# Editing an antibody Fv against a sigma factor region 4 domain

The target was the RNA polymerase sigma factor 70 region 4 type 2 domain-containing protein from Spirosoma, possibly just one domain of it. All structures and binding outcomes here were produced by a model, and none was measured.

Target sequence: MYQVADTISNDNRELLATEEPLALSEYSSVVRDGLRQLSVQRRLVFTLRSEQGLSNEEVAEKLQIPVSLVKTQYYNACRFLRDYLRQHAGVKAMLVVMTTFCN

Starting Fv: VH: QVQLVQSGAEVKKPGASVKLSCKASGFDIEYFIISWVRQAPGQGLEWMGEILSLFGEINYAQKFQGRVTITADTSTSTAYMELSSLRSEDTAVYYCARILIIAIDYSSPTDYTILDSWGQGTLVTVSS VL: DIQMTQSPSSLSASVGDKVTITCHASQGISNNLAWYQQKPGKAPKPLIYAASRLQSGVPSRFSGGGSGADYTLTISSLQPEDFATYYCQQTYSFPWTFGQGTKVEIK

Numbering is sequential along each chain. Antibody residues are marked HC (heavy chain) or LC (light chain), and unmarked residues belong to the target.

The starting design sat on a mostly helical surface. In CDR-H1, HC Tyr31 lay against Leu48, Lys62 and Leu63, and HC Phe32 against Leu63 and Gln64. HC Arg98 and the HC Gly26 backbone hydrogen-bonded to Gln64. In CDR-H2, HC Phe55 covered Arg43, Leu44 and Thr47, while HC Glu57 formed a salt bridge with Arg43. CDR-H3 ran along Ser39 to Arg42 and reached Leu69, Thr72 and Asn76.

## The heavy-chain loops

The first mutant, HC Y106S/P109S, left predicted binding about unchanged and was not kept. HC Ser106 lost the tyrosine's contact with Leu69 but still touched Thr72 and kept the backbone hydrogen bonds to Arg42 and Asn76, which need no particular side chain. HC position 109 only grazed Ser39 and Arg42 in either form.

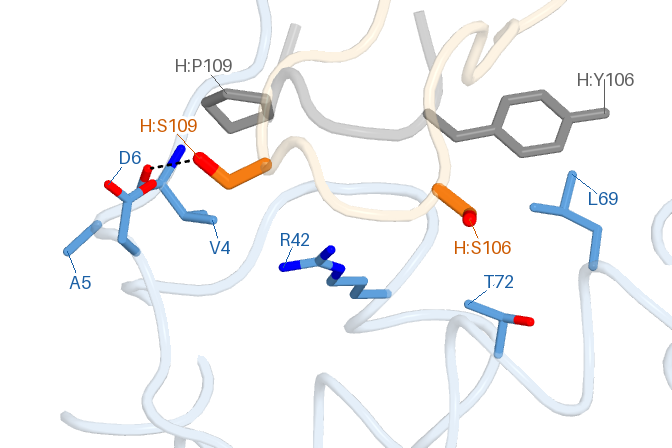
HC Y106S/P109S near Arg42, Leu69 and Thr72, with old side chains in gray, new ones in orange and target residues in blue. These views use one predicted model apiece and draw its polar contacts as dashes; only those that persist from model to model count as bonds in the text.

HC F32W/E57Y was predicted to be very damaging. HC Trp32 kept the Leu63 and Gln64 contacts and added a hydrogen bond to the Lys62 backbone, but neutral HC Tyr57 gave up the Arg43 salt bridge and rested on Tyr2. The pose shifted, and HC Tyr31 lost Leu63. The missing charge, the larger ring or both may have been responsible.

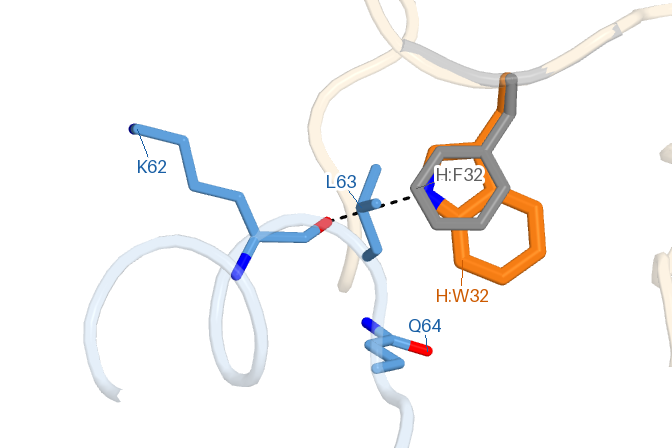
HC F32W by Lys62, Leu63 and Gln64, with the old binder overlaid on the new pose.

With HC I101L, predicted binding improved. Leucine preserved the packing on Val40 and Gln41 and the backbone hydrogen bond to Gln41, and also reached Tyr2, as did HC Ile33 and HC Glu50. It is as hydrophobic as isoleucine but branches farther from the backbone, which may have fitted this surface better. This mutant became the best design so far.

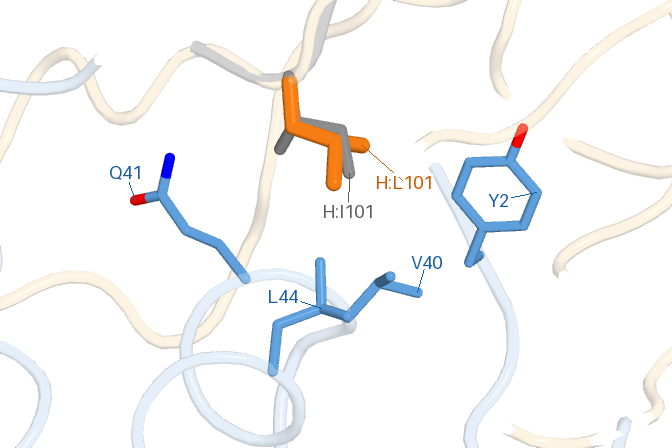
HC I101L among Tyr2, Val40, Gln41 and Leu44, with the old binder overlaid on the new pose.

## The Leu48, Lys62 and Leu63 patch

HC Y31W made the antibody much less likely to bind, by the model. Tryptophan touched Leu48, Lys62 and Leu63 just as tyrosine had, so the contacts did not explain the drop. The site may be sensitive to ring size and shape.

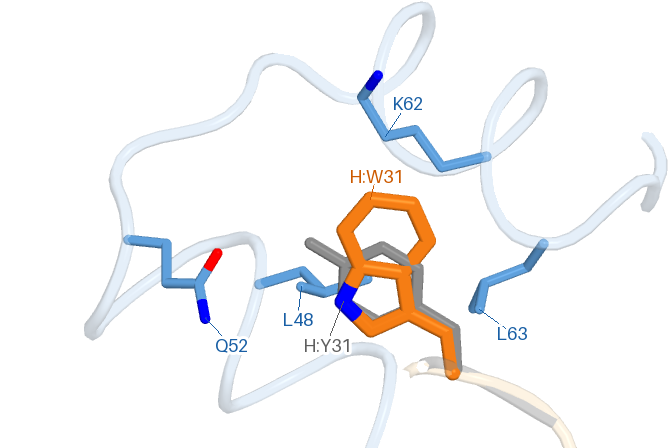
HC Y31W beside Leu48, Gln52, Lys62 and Leu63.

For HC Y31N/L101H, predicted binding was sharply reduced. The short HC Asn31 reached only Leu63. HC His101 kept Val40 and the backbone bond to Gln41, but no longer packed against Gln41 or Tyr2. Both edits replaced nonpolar surface with polar groups, and a new salt bridge from HC Asp28 to Lys62 apparently could not compensate.

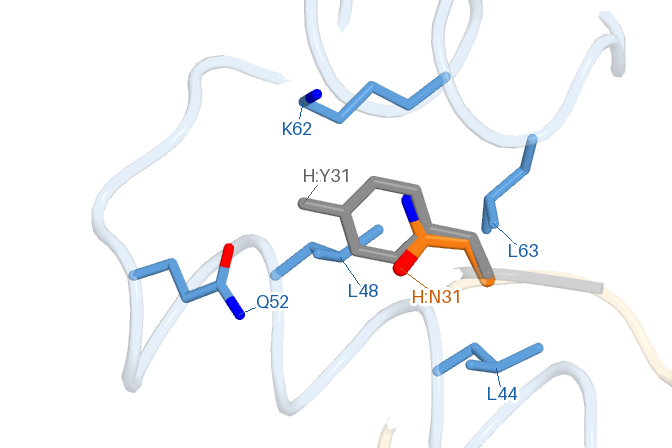
HC Y31N with Leu44, Leu48, Gln52, Lys62 and Leu63.

## The light chain and CDR-H3

LC Y92W was predicted to be tolerated, with no clear gain, and was left behind. Either ring rested on Met1 at the target's N-terminus, so the larger one found no new partner.

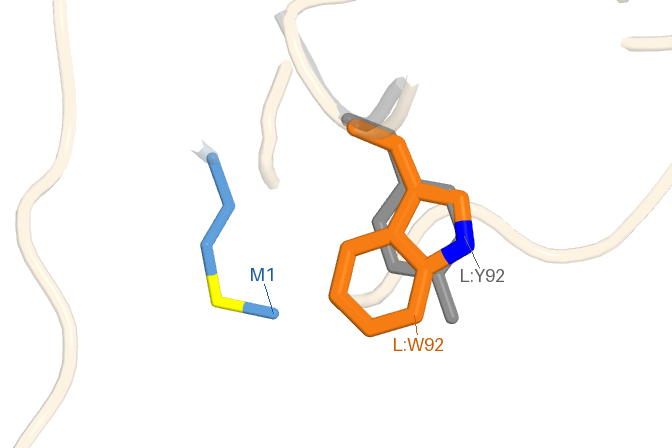
LC Y92W next to Met1.

The model rated HC A103P/S108D more likely to bind. HC Ala103 had only brushed Gln41, Leu69 and Gln73, whereas proline packed on Leu69 and may have stiffened the loop. HC Asp108 lost the serine's backbone bond to Arg42 and made little contact, though it put negative charge near that arginine. HC Tyr106 left Leu69 and traded its hydrogen bond to Asn76 for packing. Neither edit could be credited alone, and both were carried forward.

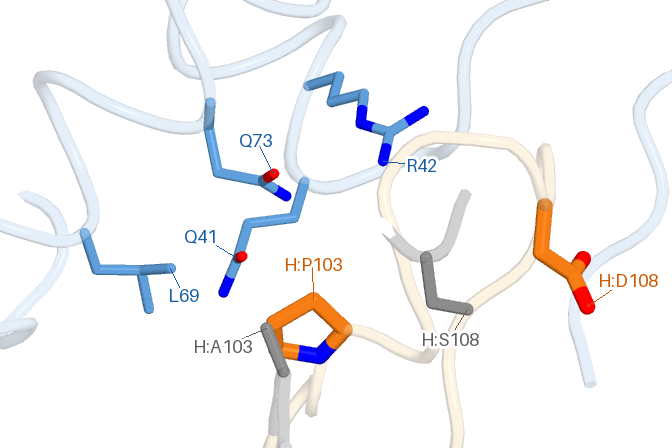
HC A103P/S108D near Gln41, Arg42, Leu69 and Gln73.

HC P109R/LC N32H was predicted to be advantageous. HC Pro109 had by then formed a backbone hydrogen bond with Ser39. The long arginine instead hydrogen-bonded to Gln37 and lay against Gln37 and Phe80, while LC His32 let go of Met1. The pose shifted, and HC Asp108 gained the Ser39 backbone bond and salt bridges to Arg42 and Arg79, as HC Tyr106 lost its hold on Arg42 and Asn76. This charge pairing plausibly contributed, and the mutant became the best design so far.

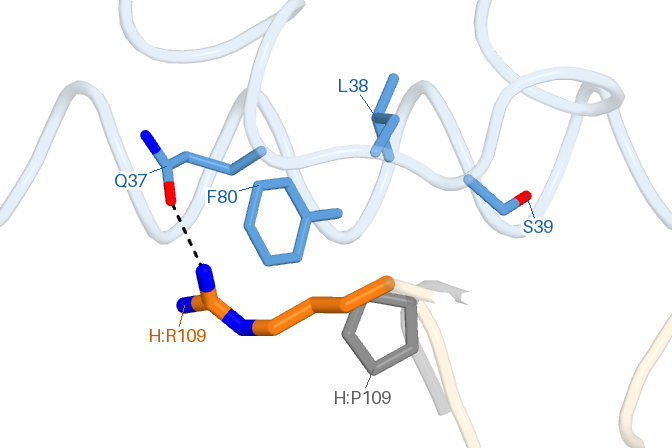
HC P109R with Gln37, Leu38, Ser39 and Phe80.

Predicted binding fell steeply for HC L101F/D108R. HC Arg108 put positive charge where aspartate had paired with Arg42 and Arg79, losing both salt bridges, the Ser39 bond and the Phe80 contact for a backbone bond to Arg42. The bulkier HC Phe101 kept Val40 but lost Gln41, and HC Arg109 lost its bond to Gln37. Both charge reversal and poor fit were plausible causes.

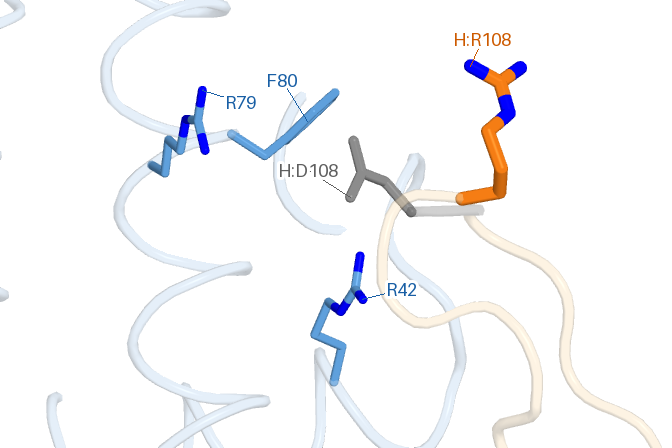
HC D108R near Arg42, Arg79 and Phe80.

## The Gln64 and Ser39 loops

HC F32L/R109E was much less likely to bind, according to the model. HC Leu32 scarcely reached Leu63, where phenylalanine had covered both Leu63 and Gln64. HC Glu109 left Gln37 and Phe80 and only skimmed Arg42. In the shifted pose, HC Gly26 and HC Arg98 lost their hydrogen bonds to Gln64, and HC Leu101 came off Val40.

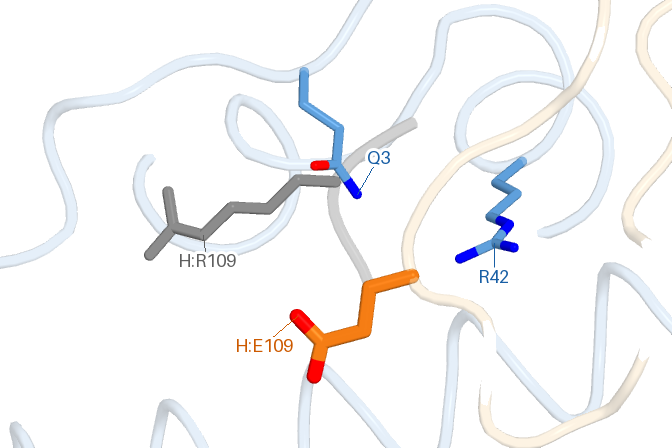
HC R109E with Gln3 and Arg42, the old binder overlaid on the new pose.

HC G26E/R109E left predicted binding essentially unchanged and was not adopted. HC Glu26 kept the backbone bond to Gln64. As the pose shifted, HC Glu109 packed on Leu38 and Arg42 and took over the Arg42 salt bridge and Ser39 backbone bond from HC Asp108, which also lost Arg79. Glutamate could therefore be accommodated here, which pointed toward HC F32L in the previous mutant, although that edit was never tested alone.

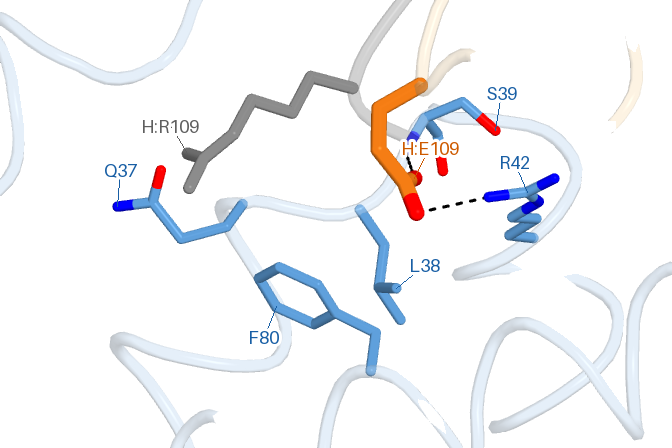
HC R109E among Gln37, Leu38, Ser39, Arg42 and Phe80.

The model predicted HC R109H/D111E to be tolerated, and the best design so far stayed as it was. HC His109 still lay against Gln37 and Phe80, now bonding to the Gln37 backbone. HC Glu111 kept aspartate's hydrogen bonds to the Val40 and Gln41 backbone and added packing on Ser39 and Val40. Each new side chain seemed to do its predecessor's job.

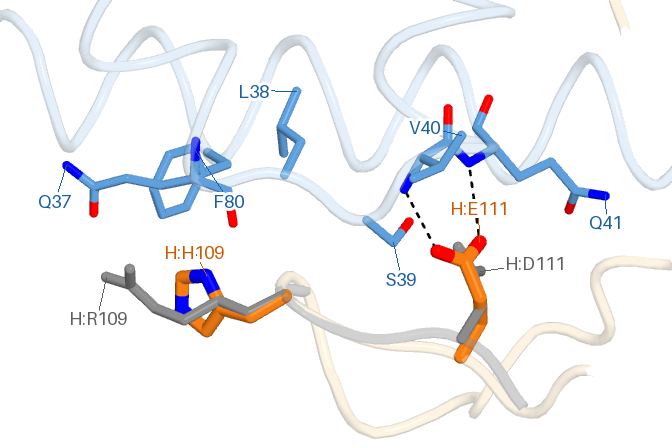
HC R109H/D111E along Gln37 to Gln41, with Phe80.

## CDR-H1 and CDR-H3 together

HC Y31D/S107K greatly reduced predicted binding. HC Asp31 formed a salt bridge with Lys62 and touched Leu63, but lost the ring's packing on Leu48 and Lys62. HC Ser107 had been at the fringe of Arg42, and lysine found no lasting partner. The pose moved, separating HC Asp108 from Ser39 and Arg79. The new ion pair seemed a poor exchange for these losses.

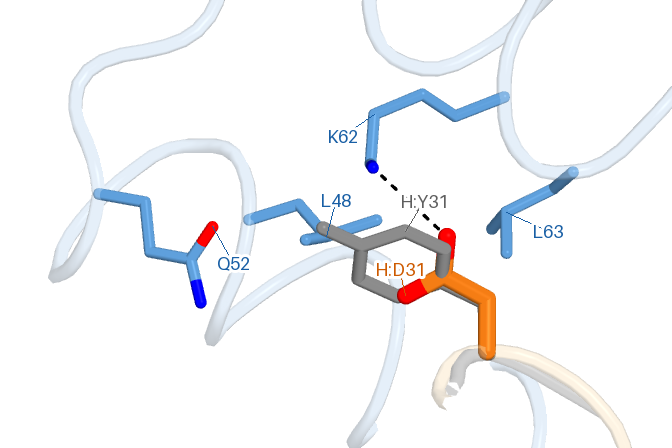
HC Y31D near Leu48, Gln52, Lys62 and Leu63.

HC Y31H/R98G was predicted to be severely damaging. The model could not place this mutant reliably, so its contacts could not be read. The edits removed the tyrosine covering the Leu48 patch and the arginine bonded to Gln64, and either might have mattered.

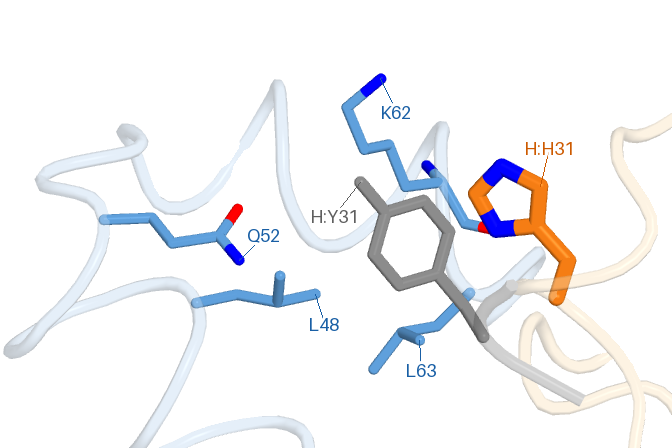
HC Y31H by Leu48, Gln52, Lys62 and Leu63, with the mutant overlaid on the earlier design's pose.

HC Y31R/R109N was less likely to bind, by the model, though the drop was more moderate. HC Arg31 was long enough to keep the Leu48, Lys62 and Leu63 packing and bonded to Gln52, but brought positive charge close to Lys62. HC Asn109 left Phe80 and hydrogen-bonded to Arg42 and the Gln37 and Ser39 backbone. The pose shifted and HC Asp108 lost both salt bridges, so poorer electrostatics at either site may have contributed.

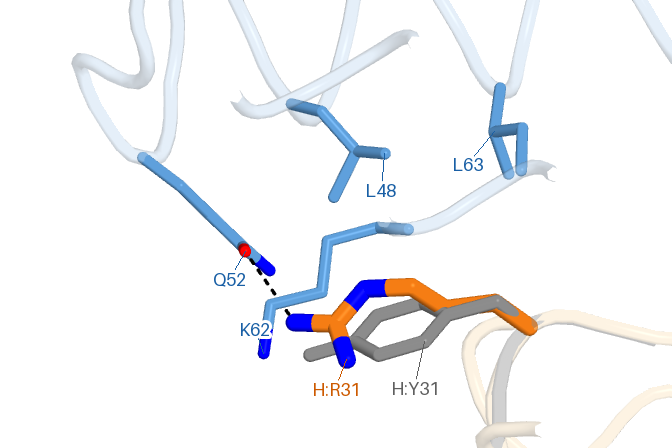
HC Y31R with Leu48, Gln52, Lys62 and Leu63, the old binder overlaid on the new pose.

## The resulting interface

The best design overall carried HC I101L/A103P/S108D/P109R and LC N32H. Its predicted binding was much better than that of the starting design, and the model was confident of its interface.

Final Fv: VH: QVQLVQSGAEVKKPGASVKLSCKASGFDIEYFIISWVRQAPGQGLEWMGEILSLFGEINYAQKFQGRVTITADTSTSTAYMELSSLRSEDTAVYYCARILLIPIDYSDRTDYTILDSWGQGTLVTVSS VL: DIQMTQSPSSLSASVGDKVTITCHASQGISNHLAWYQQKPGKAPKPLIYAASRLQSGVPSRFSGGGSGADYTLTISSLQPEDFATYYCQQTYSFPWTFGQGTKVEIK

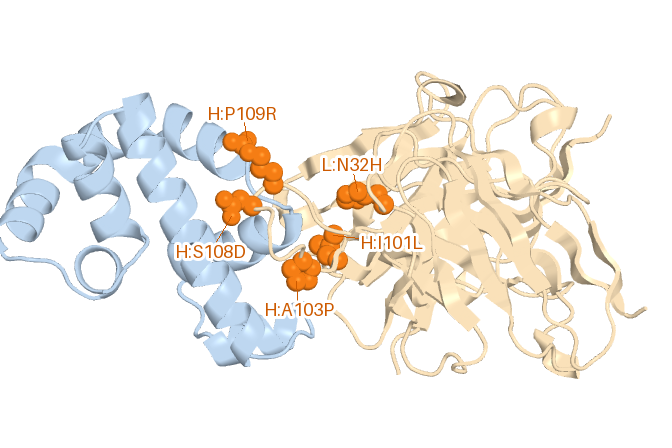
The whole final complex, with the target in pale blue, the antibody in pale orange and side chains that differ from the start as orange spheres.

## What this target wants

The predictions favored keeping HC Tyr31 on Leu48, Lys62 and Leu63, and HC Phe32 on Leu63 and Gln64. Every mutant altering either residue fared worse, although only HC Y31W was tested alone. The best design also retained HC Phe55 over Leu44 and Thr47, HC Glu57 against Arg43, and the Gln64 hydrogen bonds from HC Arg98 and the HC Gly26 backbone.

In CDR-H3, the model favored leucine at HC 101 against Val40 and Gln41, and proline at HC 103 on Leu69 together with aspartate at HC 108, facing Arg42 and Arg79. Arginine or histidine at HC 109 could cover Gln37 and Phe80, while glutamate there could take over the pairing with Arg42. Either acid at HC 111 could hold the Val40 and Gln41 backbone.

The predictions argued against swapping in larger rings at already packed sites, trading nonpolar packing for short polar side chains, and placing positive charge beside Arg42, Arg79 or Lys62. Contacts with Tyr2 appeared in better and worse mutants alike and were a poor guide.